# Designing a minibinder for a BolA-like protein, edit by edit

Our target was a BolA-like protein from Gammaproteobacteria. The site spanned a helical face, a neighbouring strand and nearby loops.

Here is the target sequence: MTSDDVKNLLIPAFADATIEVAGEGAKFDISMVSEAFAGKRAVARQQMVYAVLNEQIASGDIHAVTMTLKTPDELG

And here is the starting minibinder, 73 residues long: GSEEEEREAKEEIRELVEFLAQMPGFSKDSIQMQVDSLIRNDEELKHYEVELEEKEPGSKEYDIRVRKKKENQ

Co-folded model of the target and the binder:
């Protein structure tokens, strides 16, 4: 599974997001900017992303994900 | 004050651990790594450390210990 595969899974769920994914093998680093994160604490934002990737985590295609999840306003 | 902030931080960390533990693909070590990454990258949570311990060997149930790094200040 590639970083492009991970990105393609996230795009439909976060249609207005800027999404960048790095990594190889089964460990990925996800960076997202989306208004969908507005008003949410860090853990709530991560839960939204994990829910999209649930099947890939269950199958073992993804072993770990680190995330940077911000709103456009937080970019400064 | 700071006791309320500490309680809220510990609850947030515990919530993530419980969420990840319900996902069948993550090992204890993977959960630990992902939670450590969250903590390190959050200005409020970076003051804490977390330790996971399986309640029983091989179970997906964890005792979660969250500690504040600076206790005397």
């Amino acid at each position: 599974m590639t970083s492009d595969d991970v990105k393609n899974l996230l795009i439909p769920a976060f249609a207005d997001a800027t999404i960048e994914v790095a990594g190889e093998g089964a460990k990925f680093d996800i960076s997202m900017v989306s208004e969908a994160f507005a008003g949410k604490r860090a853990v709530a934002r991560q839960q939204m992303v994990y829910a999209v990737l649930n099947e890939q985590i269950a199958s073992g295609d993804i072993h770990a994900v680190t995330m940077t999840l911000k709103t456009p306003d937080e970019l400064g | 004050g700071s006791e309320e902030e500490e309680r809220e931080a510990k609850e947030e960390i515990r919530e993530l651990v419980e969420f990840l533990a319900q996902m069948p693909g993550f090992s204890k070590d993977s959960i630990q790594m992902q939670v450590d990454s969250l903590i390190r990258n959050d200005e409020e949570l970076k003051h804490y450390e977390v330790e996971l311990e399986e309640k029983e060997p091989g179970s997906k149930e964890y005792d979660i210990r969250v500690r504040k790094k600076k206790e005397n200040q």

All structures and binding outcomes here came from computational prediction, and none was measured in a laboratory.

Let me walk you through the starting interface. On the binder's first helix, E12 formed a salt bridge with target R41, L16 lay against target V43, and F19 and L20 met target Y50. The following loop brought binder M23 and F26 to target Y50 and I57. From the second helix, binder Q34 hydrogen-bonded to the target's Y50 and V65 backbone.

## 1. F26N

The interaction made by the F26N variant lost predicted strength against the running best, our starting design. In the binder's loop, F26 had nestled against target Y50, I57 and H63. With asparagine there, the binder could not be placed reliably. A small polar amide was probably a poor substitute for the ring, and the edit was dropped.

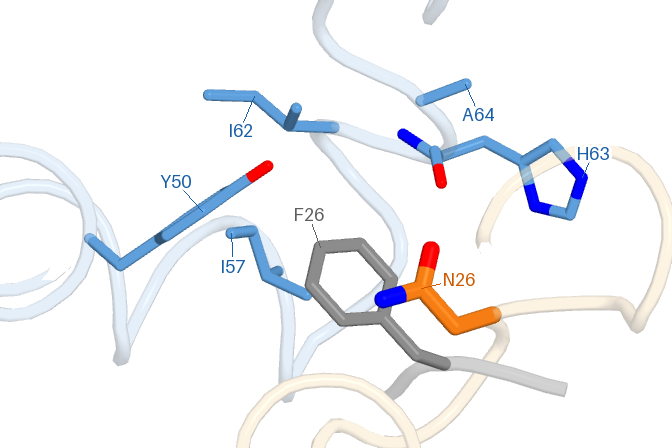
Binder edit F26N, with the old side chain in gray, the new one in orange, and target Y50, I57 and H63 in blue. Only one of the repeated predictions is pictured each time, with dashes for its possible hydrogen bonds; the text counts only contacts that most of the models share.

## 2. L52I

Against the running best, L52I likely tied on predicted binding. This position lay on the binder's first strand, where neither leucine nor its isomer made lasting contact with the target. The starting design stayed.

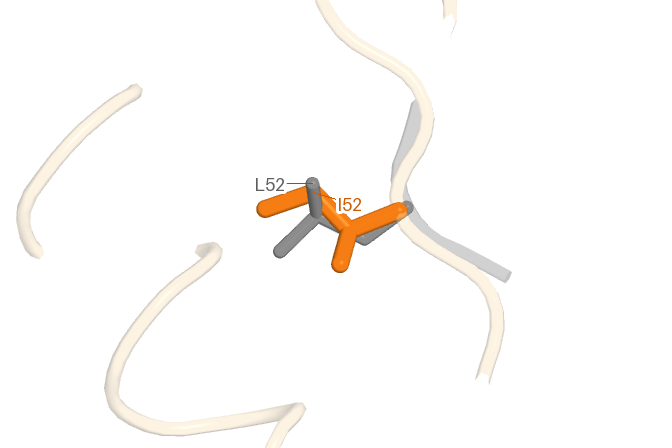
Binder edit L52I, with no target residue near enough to draw.

## 3. E12R+S30L

With E12R+S30L applied, modelled binding was roughly maintained. Binder R12 still touched target V43 but lost the hydrogen bond to its backbone and the salt bridge to target R41. On the second helix, L30 traded a hydrogen bond to the target's H63 backbone for nonpolar contact with I57. Nearby contacts shifted too, so gains may have offset losses. Neither edit was kept.

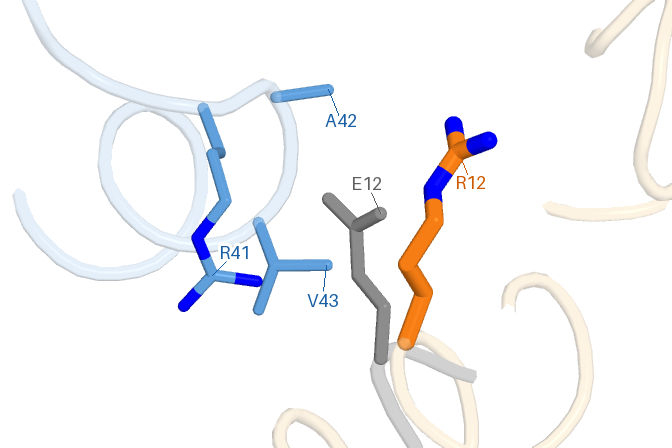
Binder edit E12R beside target R41, A42 and V43.

## 4. R7E+M33E+Q34M+S37N

Once R7E+M33E+Q34M+S37N was in place, the binder was predicted to bind much as before. Its M34 stayed against target Y50, A64 and V65, without glutamine's hydrogen bonds. Perhaps in compensation, E33 formed a salt bridge with target K27, and N37 hydrogen-bonded to the target's M67 backbone. Binder position 7 stayed out of the interface. The starting design remained the running best.

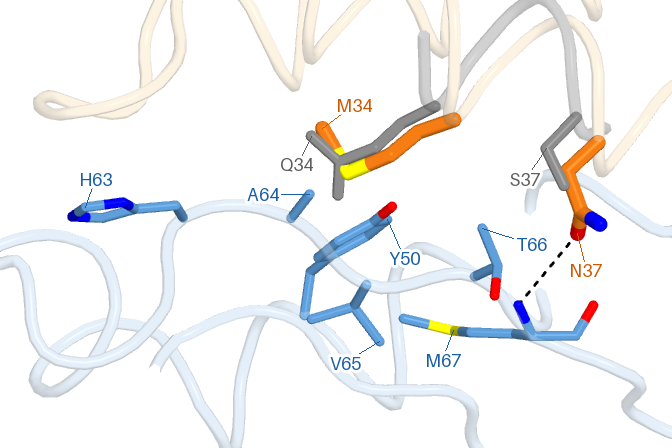
Binder edits Q34M+S37N with target Y50 and the stretch from H63 to M67.

## 5. L16Q+F19Y+S37H+E43D

As for L16Q+F19Y+S37H+E43D, the binder ended up binding better in the prediction. On its first helix, Q16 preserved leucine's contact with target V43 and added hydrogen bonds to target Q46 and Q47. Binder Y19 kept a ring against target Q47 and Y50 while gaining a hydrogen bond to the Q47 backbone. H37 touched target T66, as serine had, and binder position 43 had no steady partner either way.

Adding polar bonds without sacrificing packing plausibly helped, though we cannot credit any single edit. All four were carried forward.

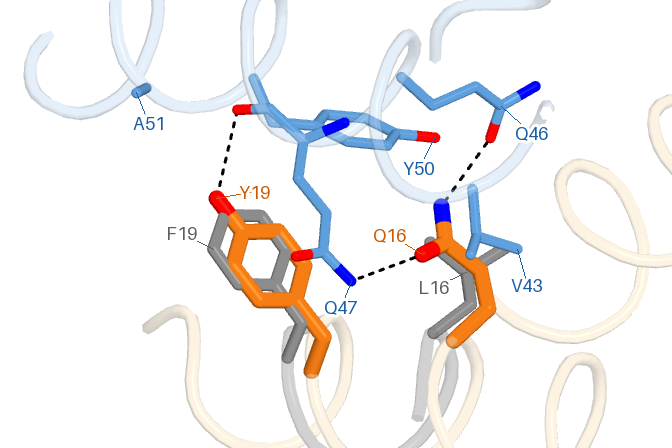
Binder edits L16Q+F19Y facing target V43, Q46, Q47 and Y50.

## 6. F26N

With F26N included, the binder was expected to underperform the new running best by a wide margin. Asparagine only grazed target H63, giving up the ring's contacts with target Y50 and I57, and binder Q16 lost its bond to target Q47. Binder H37 gained hydrogen bonds to target M67 and T68, apparently too little to compensate. F26 stayed.

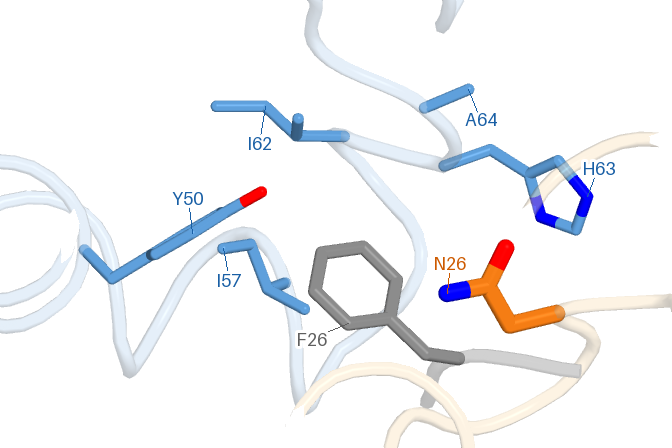
Binder edit F26N among target Y50, I57, H63 and A64.

## 7. E15Q+L20V+F26Y+L38V

The interaction made by E15Q+L20V+F26Y+L38V was computed to be far weaker than that of the running best. No dependable arrangement emerged, so we have only the old contacts. Binder E15 had been peripheral, while L20 had met target Y50, and L38 target A42 and Q46. The shorter valines may have fallen short, or the hydroxyl of binder Y26 may have fitted badly near target I57. The variant was discarded.

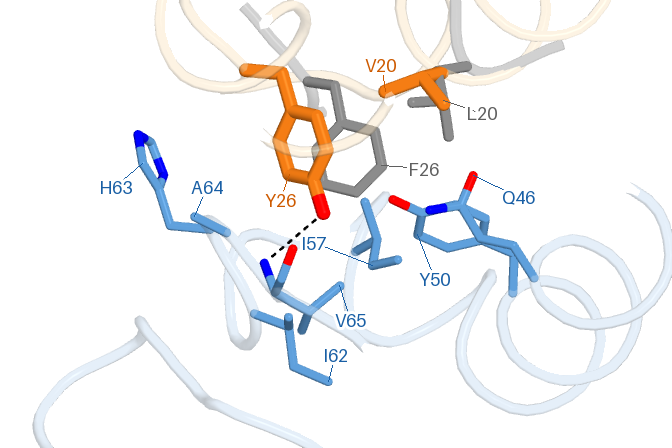
Binder edits F26Y+L20V near target Q46, Y50, I57 and H63.

## 8. P24F

Against the running best, P24F likely lost on predicted binding. In the binder's loop, proline had rested on target A58, whereas phenylalanine reached target Y50 and I57. Binder H37 also gained contact with target M67, so the contacts alone do not explain the loss. Proline may have helped shape the loop, and it was retained.

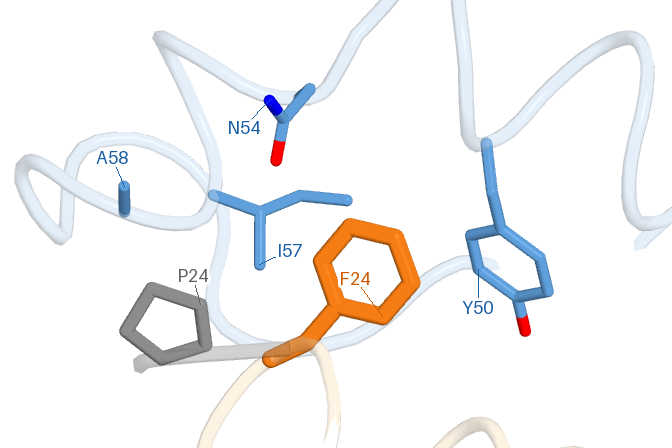
Binder edit P24F beside target Y50, N54, I57 and A58.

## 9. Q16L+P24M

With Q16L+P24M applied, binding was predicted to hold about level. Binder L16 kept touching target V43 but could not hydrogen-bond to target Q46 or Q47. Binder M24 met target Y50, N54 and I57, partly replacing its neighbour M23, and binder E8 gained a salt bridge to target R41. These changes may have cancelled out, and the running best stood.

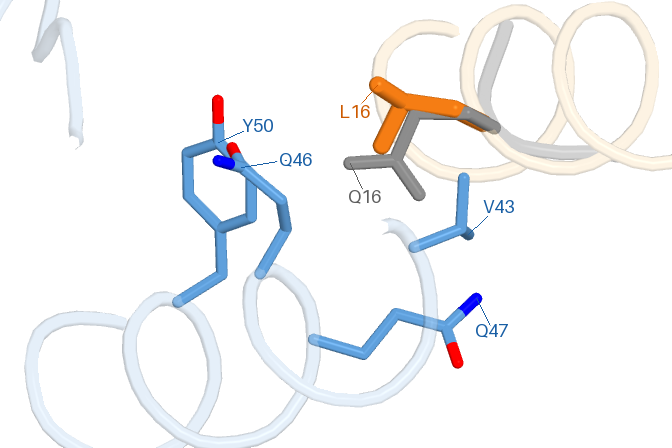
Binder edit Q16L facing target V43, Q46, Q47 and Y50.

## 10. A9F+N72G

Once A9F+N72G was introduced, the binder was predicted to hold the target more tightly. On the first helix, alanine had made no steady contact, but F9 reached target R41. An aromatic ring can lie well against arginine's long chain and flat, charged tip. Binder position 72 remained outside the interface, making F9 the likelier contributor, although it was not tested alone. Both edits went forward.

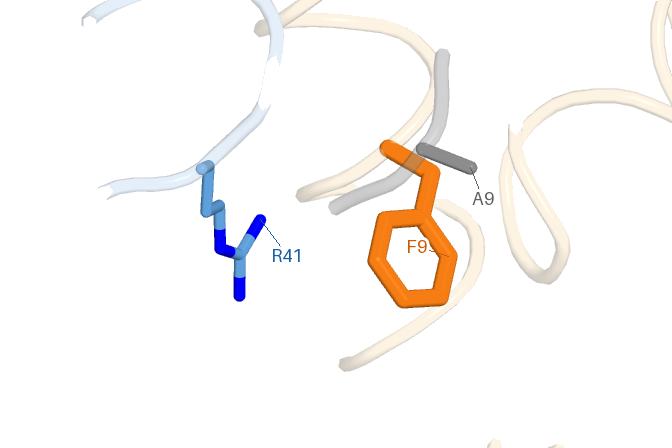
Binder edit A9F next to target R41.

## 11. E12A+L38F

As for E12A+L38F, the binder ended up with worse computed binding. Alanine gave up the salt bridge to target R41 and only brushed target V43. On the second helix, F38 added V43 to leucine's target partners, A42 and Q46. Meanwhile, binder F9 slipped off R41, and binder Q16 lost its bond to target Q47. Those losses probably outweighed the added packing, and neither edit survived.

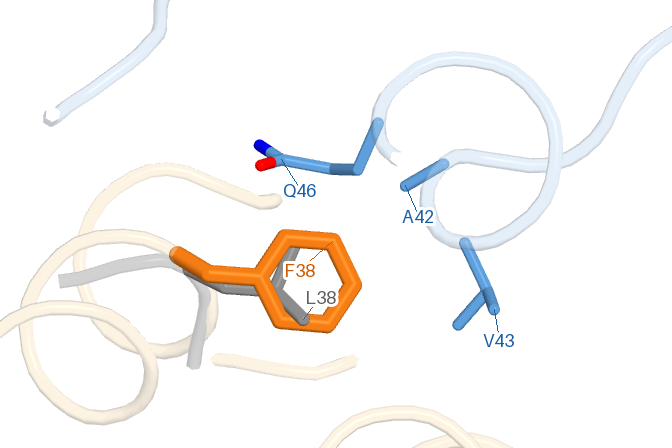
Binder edit L38F beside target A42, V43 and Q46.

## 12. F9H+F26Q+Q34V+D42E

Carrying F9H+F26Q+Q34V+D42E, the binder was expected to fall far behind the running best. Its position on the target became uncertain. The edits replaced the phenylalanines that had met target R41 and Y50, and removed the amide that had bonded to target Y50 and V65. Binder D42 had hardly reached the target. Losing F26 was a reasonable suspect, given the earlier variants, but these effects were not separated. Nothing was kept.

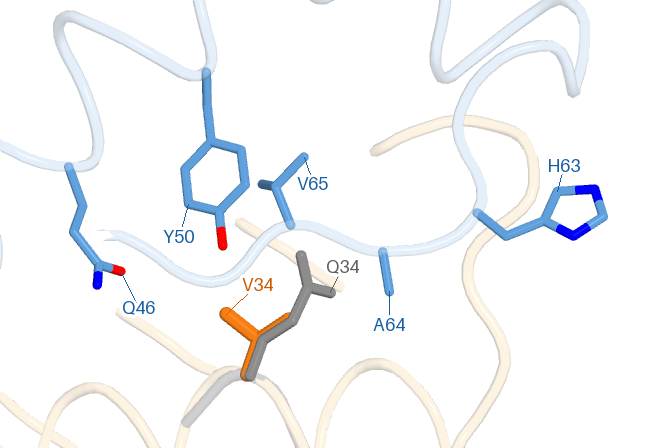
Binder edit Q34V, laid onto the earlier design's pose, with target Y50, A64 and V65.

## 13. E12F

The interaction made by the E12F variant lost a great deal of predicted strength against the running best. Binder E12 had touched target V43 and paired with target R41; with phenylalanine, no trustworthy complex emerged. Remember that arginine had been tolerated here alongside S30L, in an earlier design. Beyond the lost charge, then, a rigid, bulky ring may have fitted poorly. Glutamate stayed.

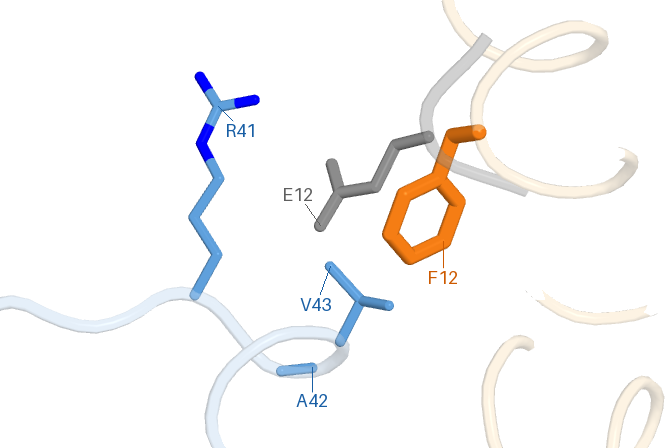
Binder edit E12F near target R41, A42 and V43.

## 14. Q16M

Against the running best, Q16M likely lost heavily on modelled binding. The binder found no convincing placement, and methionine lacked the amide that had bonded to target Q46 and Q47. Yet leucine, also nonpolar, had tied when paired with P24M. Methionine's different shape, or the different surrounding sequence, may therefore have mattered too. Q16 was retained.

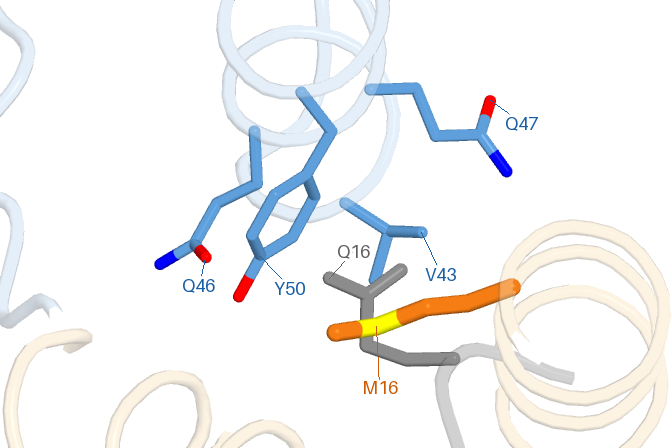
Binder edit Q16M opposite target V43, Q46, Q47 and Y50.

## 15. I39L

With I39L applied, predicted binding was enhanced. Neither side chain at this second-helix position steadily touched the target, so direct contacts offer no explanation. Leucine generally suits helices better than isoleucine and might have steadied this one. The variant became the running best.

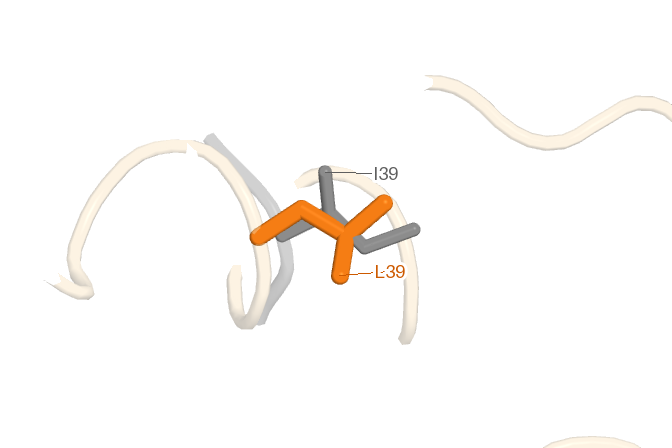
Binder edit I39L, with no target residue within drawing range.

## 16. F26N

Once F26N was made in this design, the binder was predicted to bind far more loosely. Asparagine merely skimmed target H63 and A64. Binder L20 also lost its packing against target Y50, Y19 against target Q47, and E12 against target R41, suggesting that the ring helped seat the first helix. A new hydrogen bond from binder H37 to target T68 did not rescue the variant, and it was dropped.

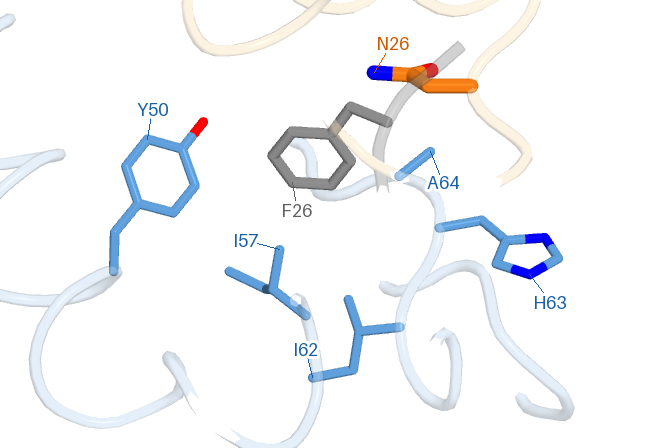
Binder edit F26N with target Y50, I57, I62, H63 and A64.

## 17. Y19F+L20I+Q34E+E44N

As for Y19F+L20I+Q34E+E44N, the binder ended up far worse in predicted binding. Its F19 and I20 kept their predecessors' partners. Binder E34 still bonded to target Y50, but lost contact with target A64 and the hydrogen bond to the V65 backbone, perhaps because glutamate lacks glutamine's donor group. In a binder loop, N44 gave up a salt bridge to target R41. Either polar edit could have contributed, and the running best stood.

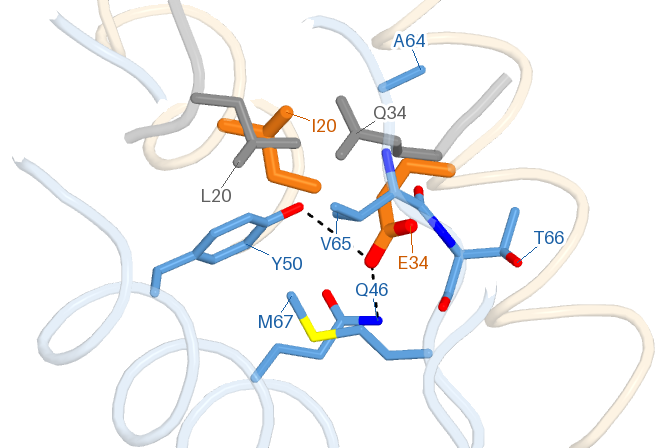
Binder edits Q34E+L20I beside target Q46, Y50, A64 and V65.

## What the predictions favored

The overall best design carried A9F+L16Q+F19Y+S37H+I39L+E43D+N72G, and its predicted binding was far better than that of the start.

Here is its sequence: GSEEEEREFKEEIREQVEYLAQMPGFSKDSIQMQVDHLLRNDDELKHYEVELEEKEPGSKEYDIRVRKKKEGQ

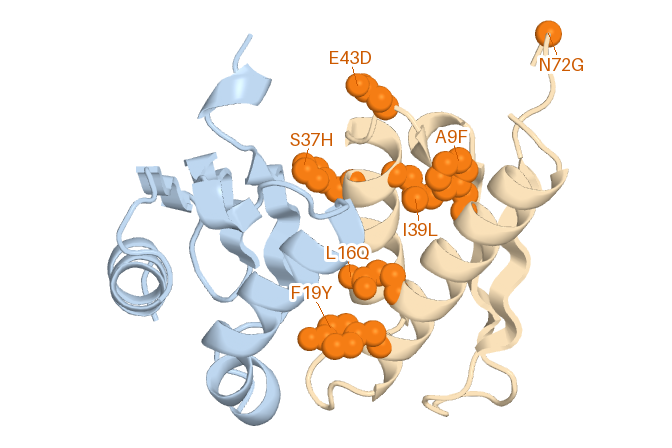
The whole final complex, with the target in pale blue, the binder in pale orange, and side chains differing from the start as orange spheres.

So what did this target want? Most clearly, the predictions favored phenylalanine at binder position 26, against target Y50, I57 and H63. Around it, binder Y19, L20 and M23 supplied aromatic and nonpolar cover for Y50, while P24 rested on target A58.

They also favored polar partners on either side: glutamine at binder position 16 for target Q46 and Q47, and at 34 for target Y50 and the V65 backbone, with binder H37 further along that target strand. Target R41 was best served by the binder's aromatic F9 and acidic E12 and E44. Away from direct contact, leucine was preferred to isoleucine at binder position 39.

The edits to avoid, by these predictions, were a small polar residue at binder position 26, phenylalanine at 12 or 24, and methionine at 16. Glutamate or valine at 34 was also suspect, though tested only alongside other edits. Some polar contacts could be traded for contacts elsewhere, but no variant made up for losing F26.